Mutational analysis of a minibinder against a bacterial NinB family protein

Target, NinB family protein: MKRLFQMRHDNPQRLVIADRAIAELLERVGAGQDTEIEIREPRRTLDANACMWATLGDIAKQLDWPHTDAGGKIVIGKMPADSWKAVLTAAFEQQVRQAQGLDGGMVMLGARTSQYSRRKMGEFIEFVHAEGSERGVQWSAKAEEELATWAPVRRAA

Starting binder, 80 residues: MSKEEIQKEAEKLLKLNEEMQKEFGEKQKEYLKIIKENKDGDPRKFRRAERKLRDNDSYQSGFNAFFFKSSTKLIRKYKQ

Predicted starting complex, target first:
């Protein structure tokens, strides 16, 4: 499995990221895993929408859910990422509403992520990732790369 | 629970969700129409429709949480 550690010159956590990268390398080599390091210019960061779809795609490939399939049959099985988005935005919006109390304002009608602020989108992506991880999703390299951009590790080496 | 019993529970839950989402959607359209028609009209009708829309959205939000939680429990039983 490839690990990606992204370090922006202006990230105040850049030394923490460096420590984590070194710790990962030493752990792998110490376990007898021959390891290669690549240092290069970062690729352009994917936008929040692309990050969301990568995460939902991993969920859609791996998790079963009760749903009505295209033939109108009720099944327990894999469903498309669009359906997962609908399920997870509904769950996320209720979580936000509970944190704000009963009068937290109108629920966004139609739960459109295109209307989310940058902060709310980040919180949604973290929610989706947490739900998938709890349920045993194995994240693709693309999804892990996106998450590393949103939630850098704070653990000291 | 047998997988047959879990399937029947899933069918019941999904049918309920279909019915509830249809009702929420119909009420949402109704209240939005009244709000739009009374923007410069009767302020009592406007405010009442706004309150009803807010209440409908709140009920939908609570139902969505119930549906998500219930579906999660079903999947946990299905995997056992």
């Amino acid at each position: 499995m490839k690990r990606l550690f992204q370090m922006r010159h202006d990230n105040p956590q850049r030394l923490v990221i460096a420590d984590r990268a070194i710790a990962e390398l030493l752990e792998r080599v110490g376990a007898g895993q021959d390891t290669e390091i690549e240092i290069r210019e970062p690729r352009r960061t994917l936008d929040a929408n692309a990050c969301m779809w990568a995460t939902l795609g991993d969920i859609a490939k791996q998790l079963d859910w009760p749903h009505t399939d295209a033939g109108g049959k009720i099944v327990i099985g894999k469903m498309p990422a669009d359906s997962w988005k609908a399920v997870l935005t509904a769950a996320f919006e209720q979580q936000v509403r509970q944190a704000q109390g009963l009068d937290g304002g109108m629920v966004m009608l139609g739960a459109r992520t295109s209307q989310y602020s940058r902060r709310k989108m980040g919180e949604f992506i973290e929610f989706v990732h947490a739900e998938g991880s709890e349920r045993g999703v194995q994240w693709s390299a693309k999804a892990e790369e996106e998450l590393a951009t949103w939630a850098p590790v704070r653990r000291a080496a | 629970m047998s997988k047959e019993e879990i399937q029947k529970e899933a069918e019941k839950l999904l049918k309920l969700n279909e019915e509830m989402q249809k009702e929420f959607g119909e009420k949402q359209k109704e209240y939005l129409k009244i709000i739009k028609e009374n923007k410069d009209g009767d302020p009592r009708k406007f405010r009442r429709a706004e309150r009803k829309l807010r209440d409908n959205d709140s009920y939908q939000s609570g139902f969505n949480a119930f549906f998500f939680k219930s579906s999660t429990k079903l999947i946990r039983k299905y995997k056992q």

The site combines a strand surface of the target (Trp65, Pro66, His67, Ile74, Ile76) with a helical surface (Val87 to Arg97, Glu131, Arg135) and neighbouring loops. Binder helix 1 rests on the strands, while helix 2 spans both surfaces. All structures and binding effects described here are computed, and none is measured. Each mutant is made from and compared with the parent, the best design so far.

1. p.Gly62Leu + p.Ile75Arg alters helix 2, where Gly62 grazes target Gln94 and Ile75 lies against target Asp64, Trp65 and Pro66. The result is a large predicted loss, and the parent is kept. No reliable pose emerges. Arginine may suit the nonpolar tryptophan and proline rings poorly, or leucine may lack room where glycine sat.

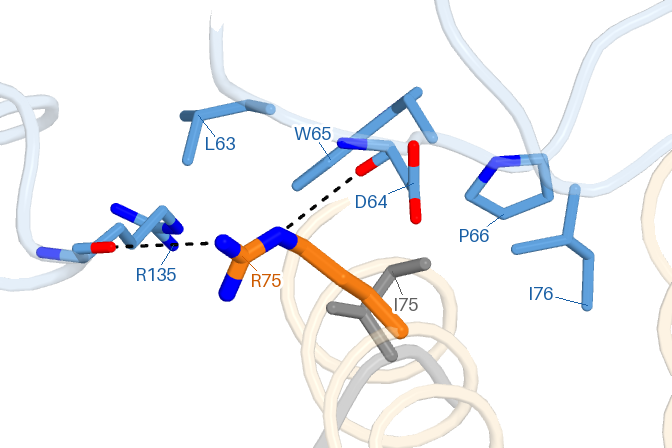
Binder p.Ile75Arg, with the old side chain gray, the new one orange, and target residues including Asp64, Trp65 and Pro66 blue. Here and below, any dashes link polar atoms that lie close in one sampled model; some don't hold up in repeat predictions, and the text doesn't count them.

2. In p.Leu53Ile + p.Phe68Leu + p.Tyr78Glu, all on helix 2, Leu53 has no stable partner, Phe68 nestles among target Trp65, Val87, Leu88, Ala91 and Glu131, and Tyr78 covers target Ile76. The set is predicted to be strongly deleterious and is dropped. The binder cannot be placed with confidence. Removing the aromatic rings plausibly costs hydrophobic packing, although no mutation is isolated.

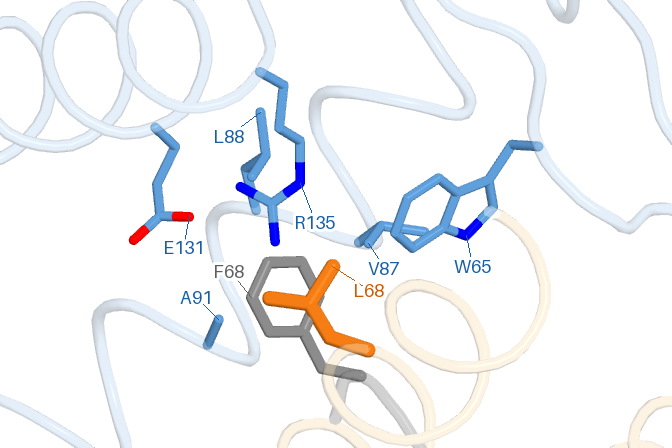
Binder p.Phe68Leu among target Trp65, Val87, Leu88 and Ala91.

3. p.Gln7Lys + p.Leu14Lys + p.Asp57Phe involves both helices. On helix 1, Gln7 hydrogen-bonds to the backbone of target Ile74, and Leu14 meets target Pro66, His67 and Ile74; on helix 2, Asp57 meets target Val107. A large predicted loss leaves the parent in place. The binding mode is uncertain, and a charge at the largely nonpolar contact of position 14 is one possible cause.

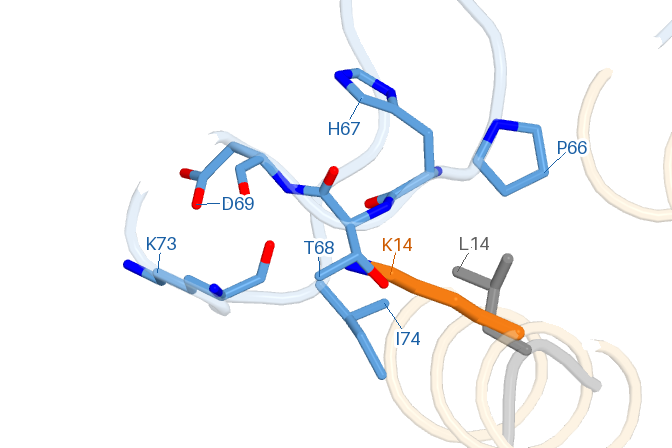
Binder p.Leu14Lys, overlaid on the parent's pose, with target Pro66, His67 and Ile74.

4. p.Gln60Lys + p.Leu74Ile replaces helix 2 residues that lack persistent target contacts. The pair is predicted to be beneficial and is carried forward. Lys60 stays free of the target, binder Ile74 brushes target Pro66 and Ile76, and binder Ser58 gains a hydrogen bond to target Asp103. Isoleucine may fit the interface rim better, but the two contributions cannot be separated.

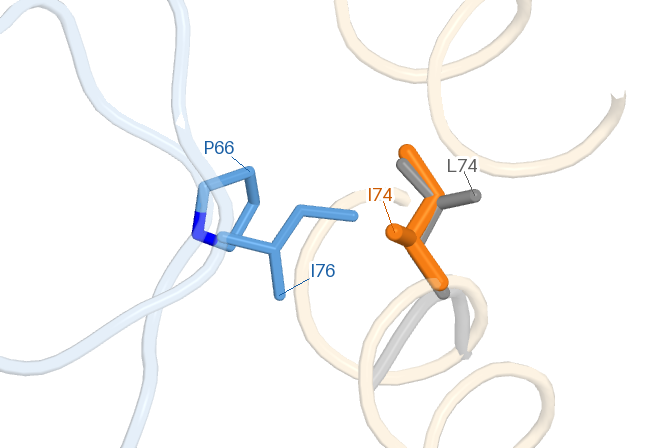
Binder p.Leu74Ile beside target Pro66 and Ile76.

5. p.Asp57Val + p.Tyr78Leu + p.Lys79Val lies on helix 2. Asp57 now skims target Arg97 and Leu109, Tyr78 covers target Ile76, and Lys79 just reaches target Asp64. This mutant is predicted to be very harmful and is discarded. Its contacts cannot be assigned. As in mutant 2, losing Tyr78 may matter, though other mutations accompany it both times.

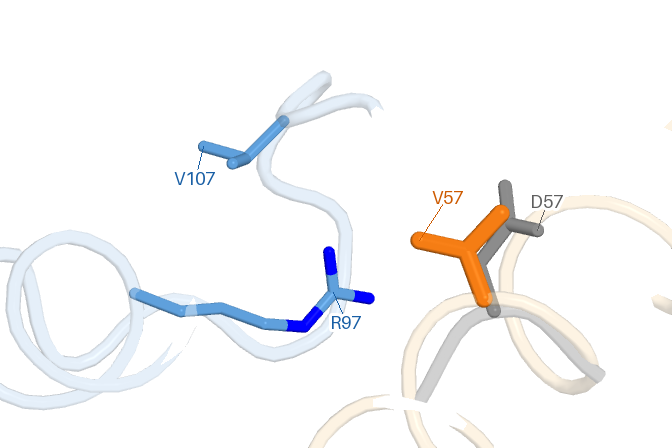
Binder p.Asp57Val, overlaid on the parent's pose, with target Arg97 and Val107.

6. p.Lys79His alone changes the residue near the end of helix 2 that lightly contacts target Asp64. It gives a predicted gain and enters the parent. His79 hydrogen-bonds to that aspartate, and binder Arg54 settles against target Gly105. The shorter, less flexible histidine probably presents its donor to the carboxylate more steadily than lysine.

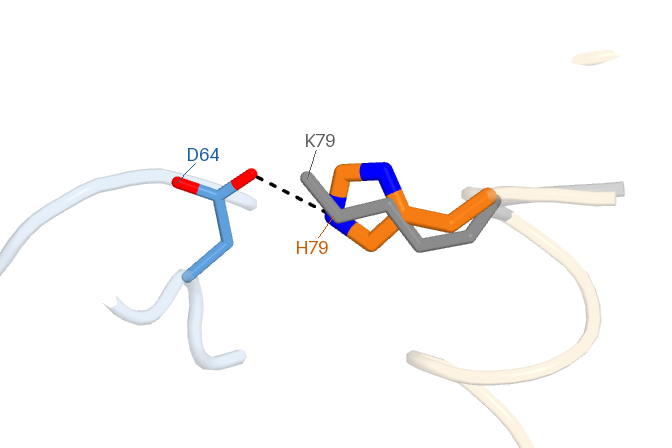
Binder p.Lys79His with target Asp64.

7. In p.Leu14Ile + p.Gln28Leu + p.Arg54Lys, Leu14 starts against target Pro66, His67 and Ile74, Gln28 on helix 1 has no lasting contact, and Arg54 on helix 2 meets target Gly105. The combination is predicted to be neutral and is not retained. Ile14 loses target His67, Leu28 gains target Leu109, and Lys54 only grazes target Gly104. These changes may offset one another.

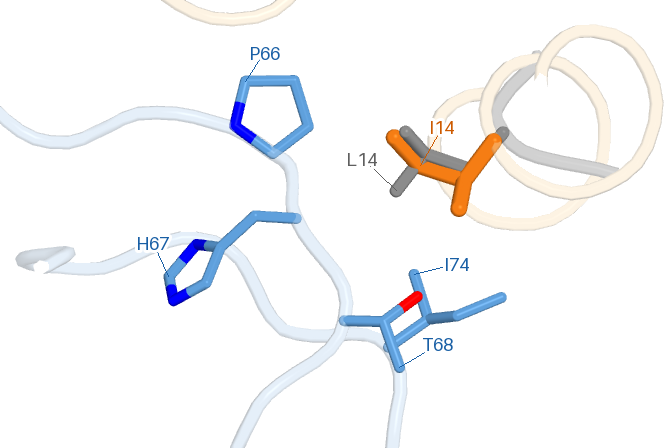
Binder p.Leu14Ile with target Pro66, His67, Thr68 and Ile74.

8. p.Ala10Glu + p.Gln28Met + p.Ile74Val changes Ala10, which sits on helix 1 against target Ile76, the unengaged Gln28, and binder Ile74, at the edge of target Pro66 and Ile76. The predicted loss is large, so the parent stands. No dependable pose is found, perhaps because glutamate brings bulk and charge into a close hydrophobic contact.

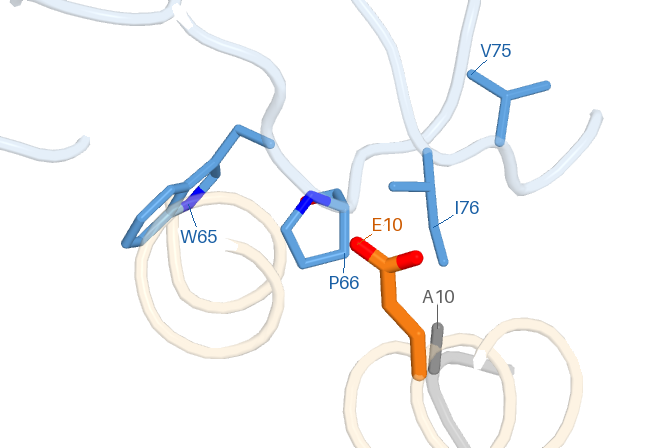
Binder p.Ala10Glu, overlaid on the parent's pose, with target Pro66, Val75 and Ile76.

9. p.Leu14Pro + p.Asp57Ile + p.Ser58Ile replaces Leu14 on the target strands, Asp57, now marginally touching target Arg97 and Met106, and Ser58, now without a steady partner. It is predicted to be strongly deleterious and is set aside. Yet Pro14 keeps the leucine's partners, Ile57 meets target Val107 and Met108, Ile58 brushes target Leu102, and binder Glu18 hydrogen-bonds to target Thr68. These contacts do not explain the loss; proline, lacking a backbone amide hydrogen, may destabilize helix 1.

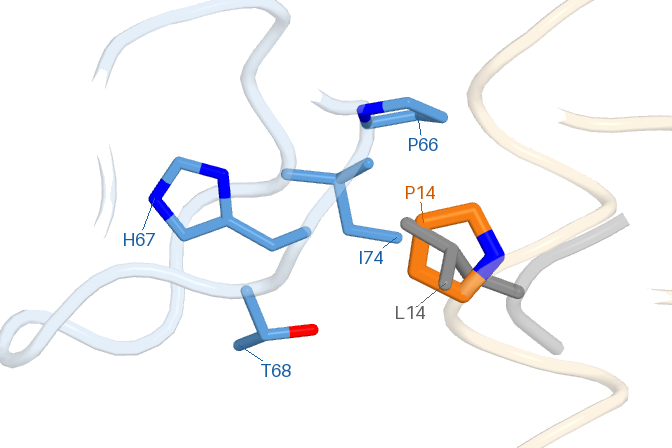
Binder p.Leu14Pro facing target Pro66, His67, Thr68 and Ile74.

10. Of the residues changed in p.Gln28Met + p.Phe63Trp + p.Ile75Val, only Ile75 steadily contacts the target, at Asp64, Trp65 and Pro66. The mutant is predicted to be harmless but does not replace the parent. Met28 and Trp63 remain unengaged, and binder Val75 loses target Pro66. Binder Ile74 closes onto target Ile76, possibly compensating, while Arg54 leaves target Gly105.

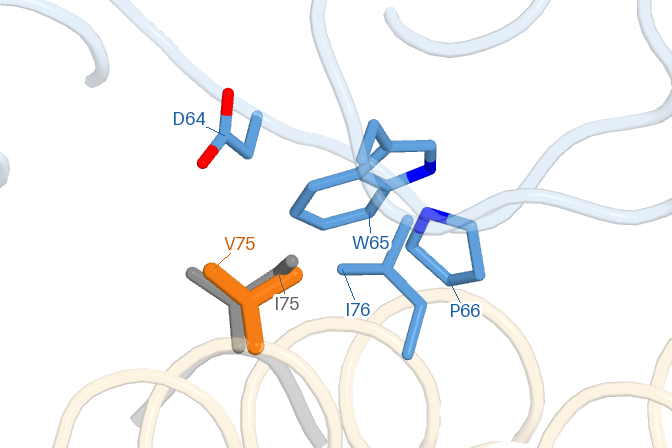
Binder p.Ile75Val with target Asp64, Trp65, Pro66 and Ile76.

11. p.Ser58Gly removes a helix 2 side chain with no persistent contact. Neither gain nor loss is predicted, and serine stays. Gly58 skims target Arg97, and binder Arg54 loses target Gly105. The serine hydroxyl thus appears dispensable in this parent.

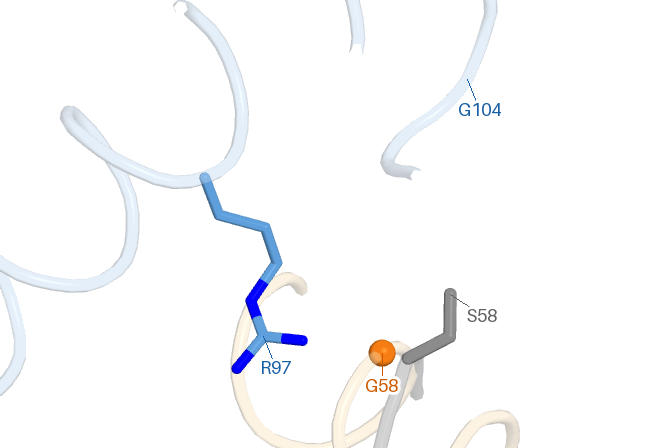
Binder p.Ser58Gly near target Arg97 and Gly104.

12. In p.Ala10Leu + p.Glu11Lys + p.Ile74Leu, Ala10 and Glu11 of helix 1 rest on target Ile76 and Ile74, respectively, and binder Ile74 borders target Pro66 and Ile76. A large predicted loss follows, and nothing is kept. The complex has no well-defined arrangement. Crowding at position 10, charge reversal at 11 and reversion at 74 could each contribute.

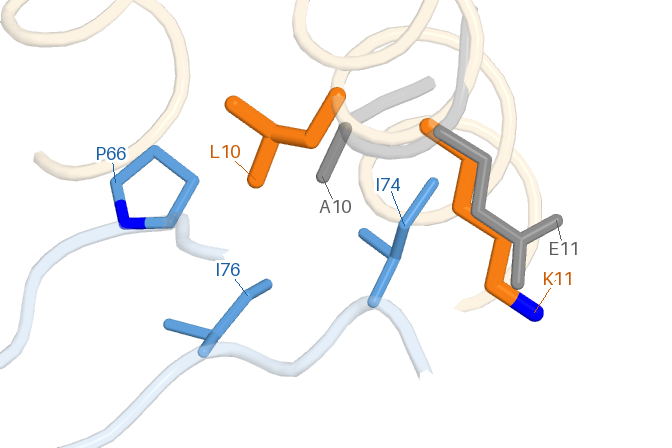
Binder p.Ala10Leu + p.Glu11Lys with target Pro66, Ile74 and Ile76.

13. p.Leu14Val + p.Gln28Glu + p.Asp57Ser changes Leu14, against target Pro66, His67 and Ile74, the free Gln28, and Asp57, loosely touching target Arg97 and Met106. Predicted to be helpful, it becomes the parent. Val14 keeps the same partners, Glu28 grazes target Leu109, and Ser57 lies against target Val107. Binder Glu18 gains a hydrogen bond to target Thr68, and binder Leu53 reaches target Leu109. Smaller side chains may let both helices seat more closely, though no single mutation can be credited.

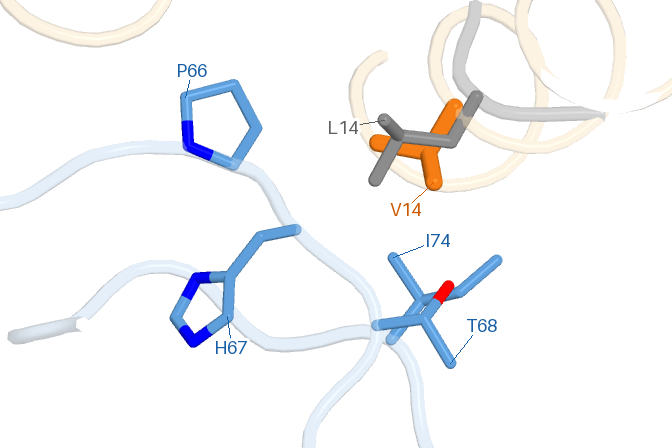
Binder p.Leu14Val beside target Pro66, His67, Thr68 and Ile74.

14. p.Ala10Val + p.Arg54Lys + p.Ala65Lys replaces residues resting on target Ile76, Gly104 and Gln94, respectively. The set is predicted to be harmful and is rejected. Val10 adds target Pro66, Lys54 only brushes target Asp103 and Gly104, and Lys65 on helix 2 keeps target Gln94. The alanine sites may have little spare room, or the weaker loop contact may be costly.

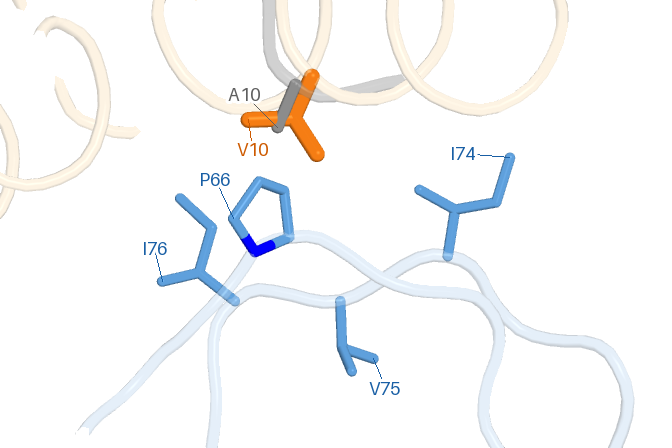
Binder p.Ala10Val with target Pro66, Ile74, Val75 and Ile76.

15. In p.Lys15Arg + p.Ile75Val, Lys15 of helix 1 lies along target Ile74, and Ile75 against target Asp64, Trp65 and Pro66. The predicted effect is neutral, leaving the parent unchanged. Arg15 preserves its contact, whereas binder Val75 retains only target Trp65. As in mutant 10, a smaller nonpolar residue seems sufficient here.

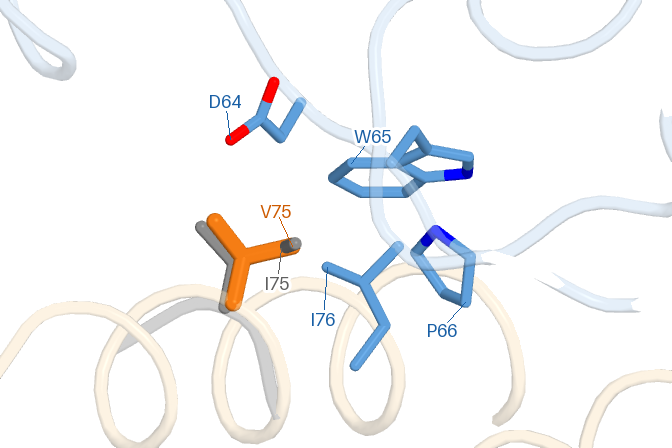
Binder p.Ile75Val beside target Asp64, Trp65 and Pro66.

16. p.Arg47Glu reverses a charge on helix 2 at a position with no stable target contact. It is predicted to be harmless, without benefit, and is not adopted. Glu47 is likewise unengaged, probably too distant for its charge to matter.

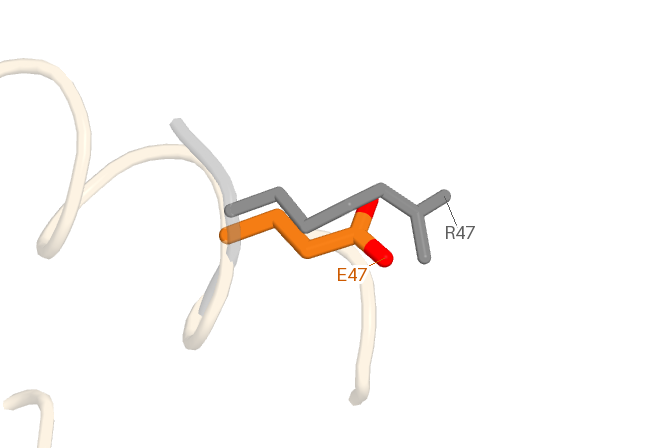
Binder p.Arg47Glu, with no target residue near enough to be drawn.

The best design is mutant 13, a large predicted gain over the start with a confidently modelled interface. It carries p.Leu14Val + p.Gln28Glu + p.Asp57Ser + p.Gln60Lys + p.Leu74Ile + p.Lys79His.

Final binder: MSKEEIQKEAEKLVKLNEEMQKEFGEKEKEYLKIIKENKDGDPRKFRRAERKLRDNSSYKSGFNAFFFKSSTKIIRKYHQ

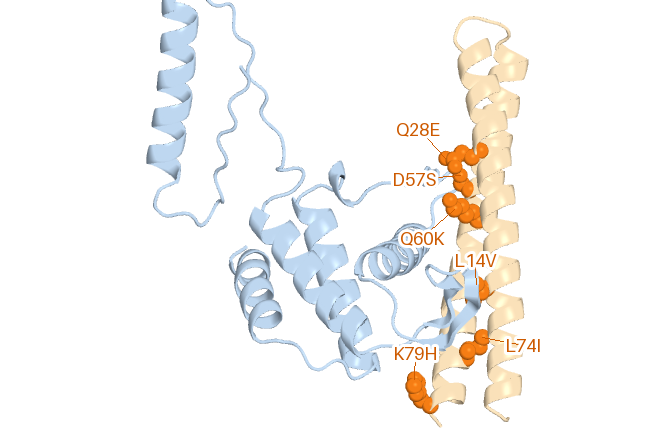
The final complex, with the target pale blue, the binder pale orange, and side chains that differ from the start as orange spheres.

The predictions favor a hydrophobic centre on binder helix 2: aromatic Phe68 among target Trp65, Val87, Leu88 and Ala91, isoleucine or valine at 75 against target Trp65, and Tyr78 over target Ile76. On helix 1 they favor a small Ala10 and an aliphatic residue at 14, facing the target strands. Binder Ser57 and Ile74 accompany predicted gains. Hydrogen bonds line the edges, from binder Gln7, Glu18, Thr72 and His79 to the target's Ile74 backbone, Thr68, Arg135 and Asp64, respectively; only histidine at 79 has a predicted benefit shown in isolation. The predictions disfavor enlarging binder position 10, placing positive charge at 14 or 75, putting proline within helix 1, and removing the rings at 68 and 78. Hydrophobic replacements at 57 also appear only in mutants with large predicted losses. Each of these cautions is inferred from combined mutations.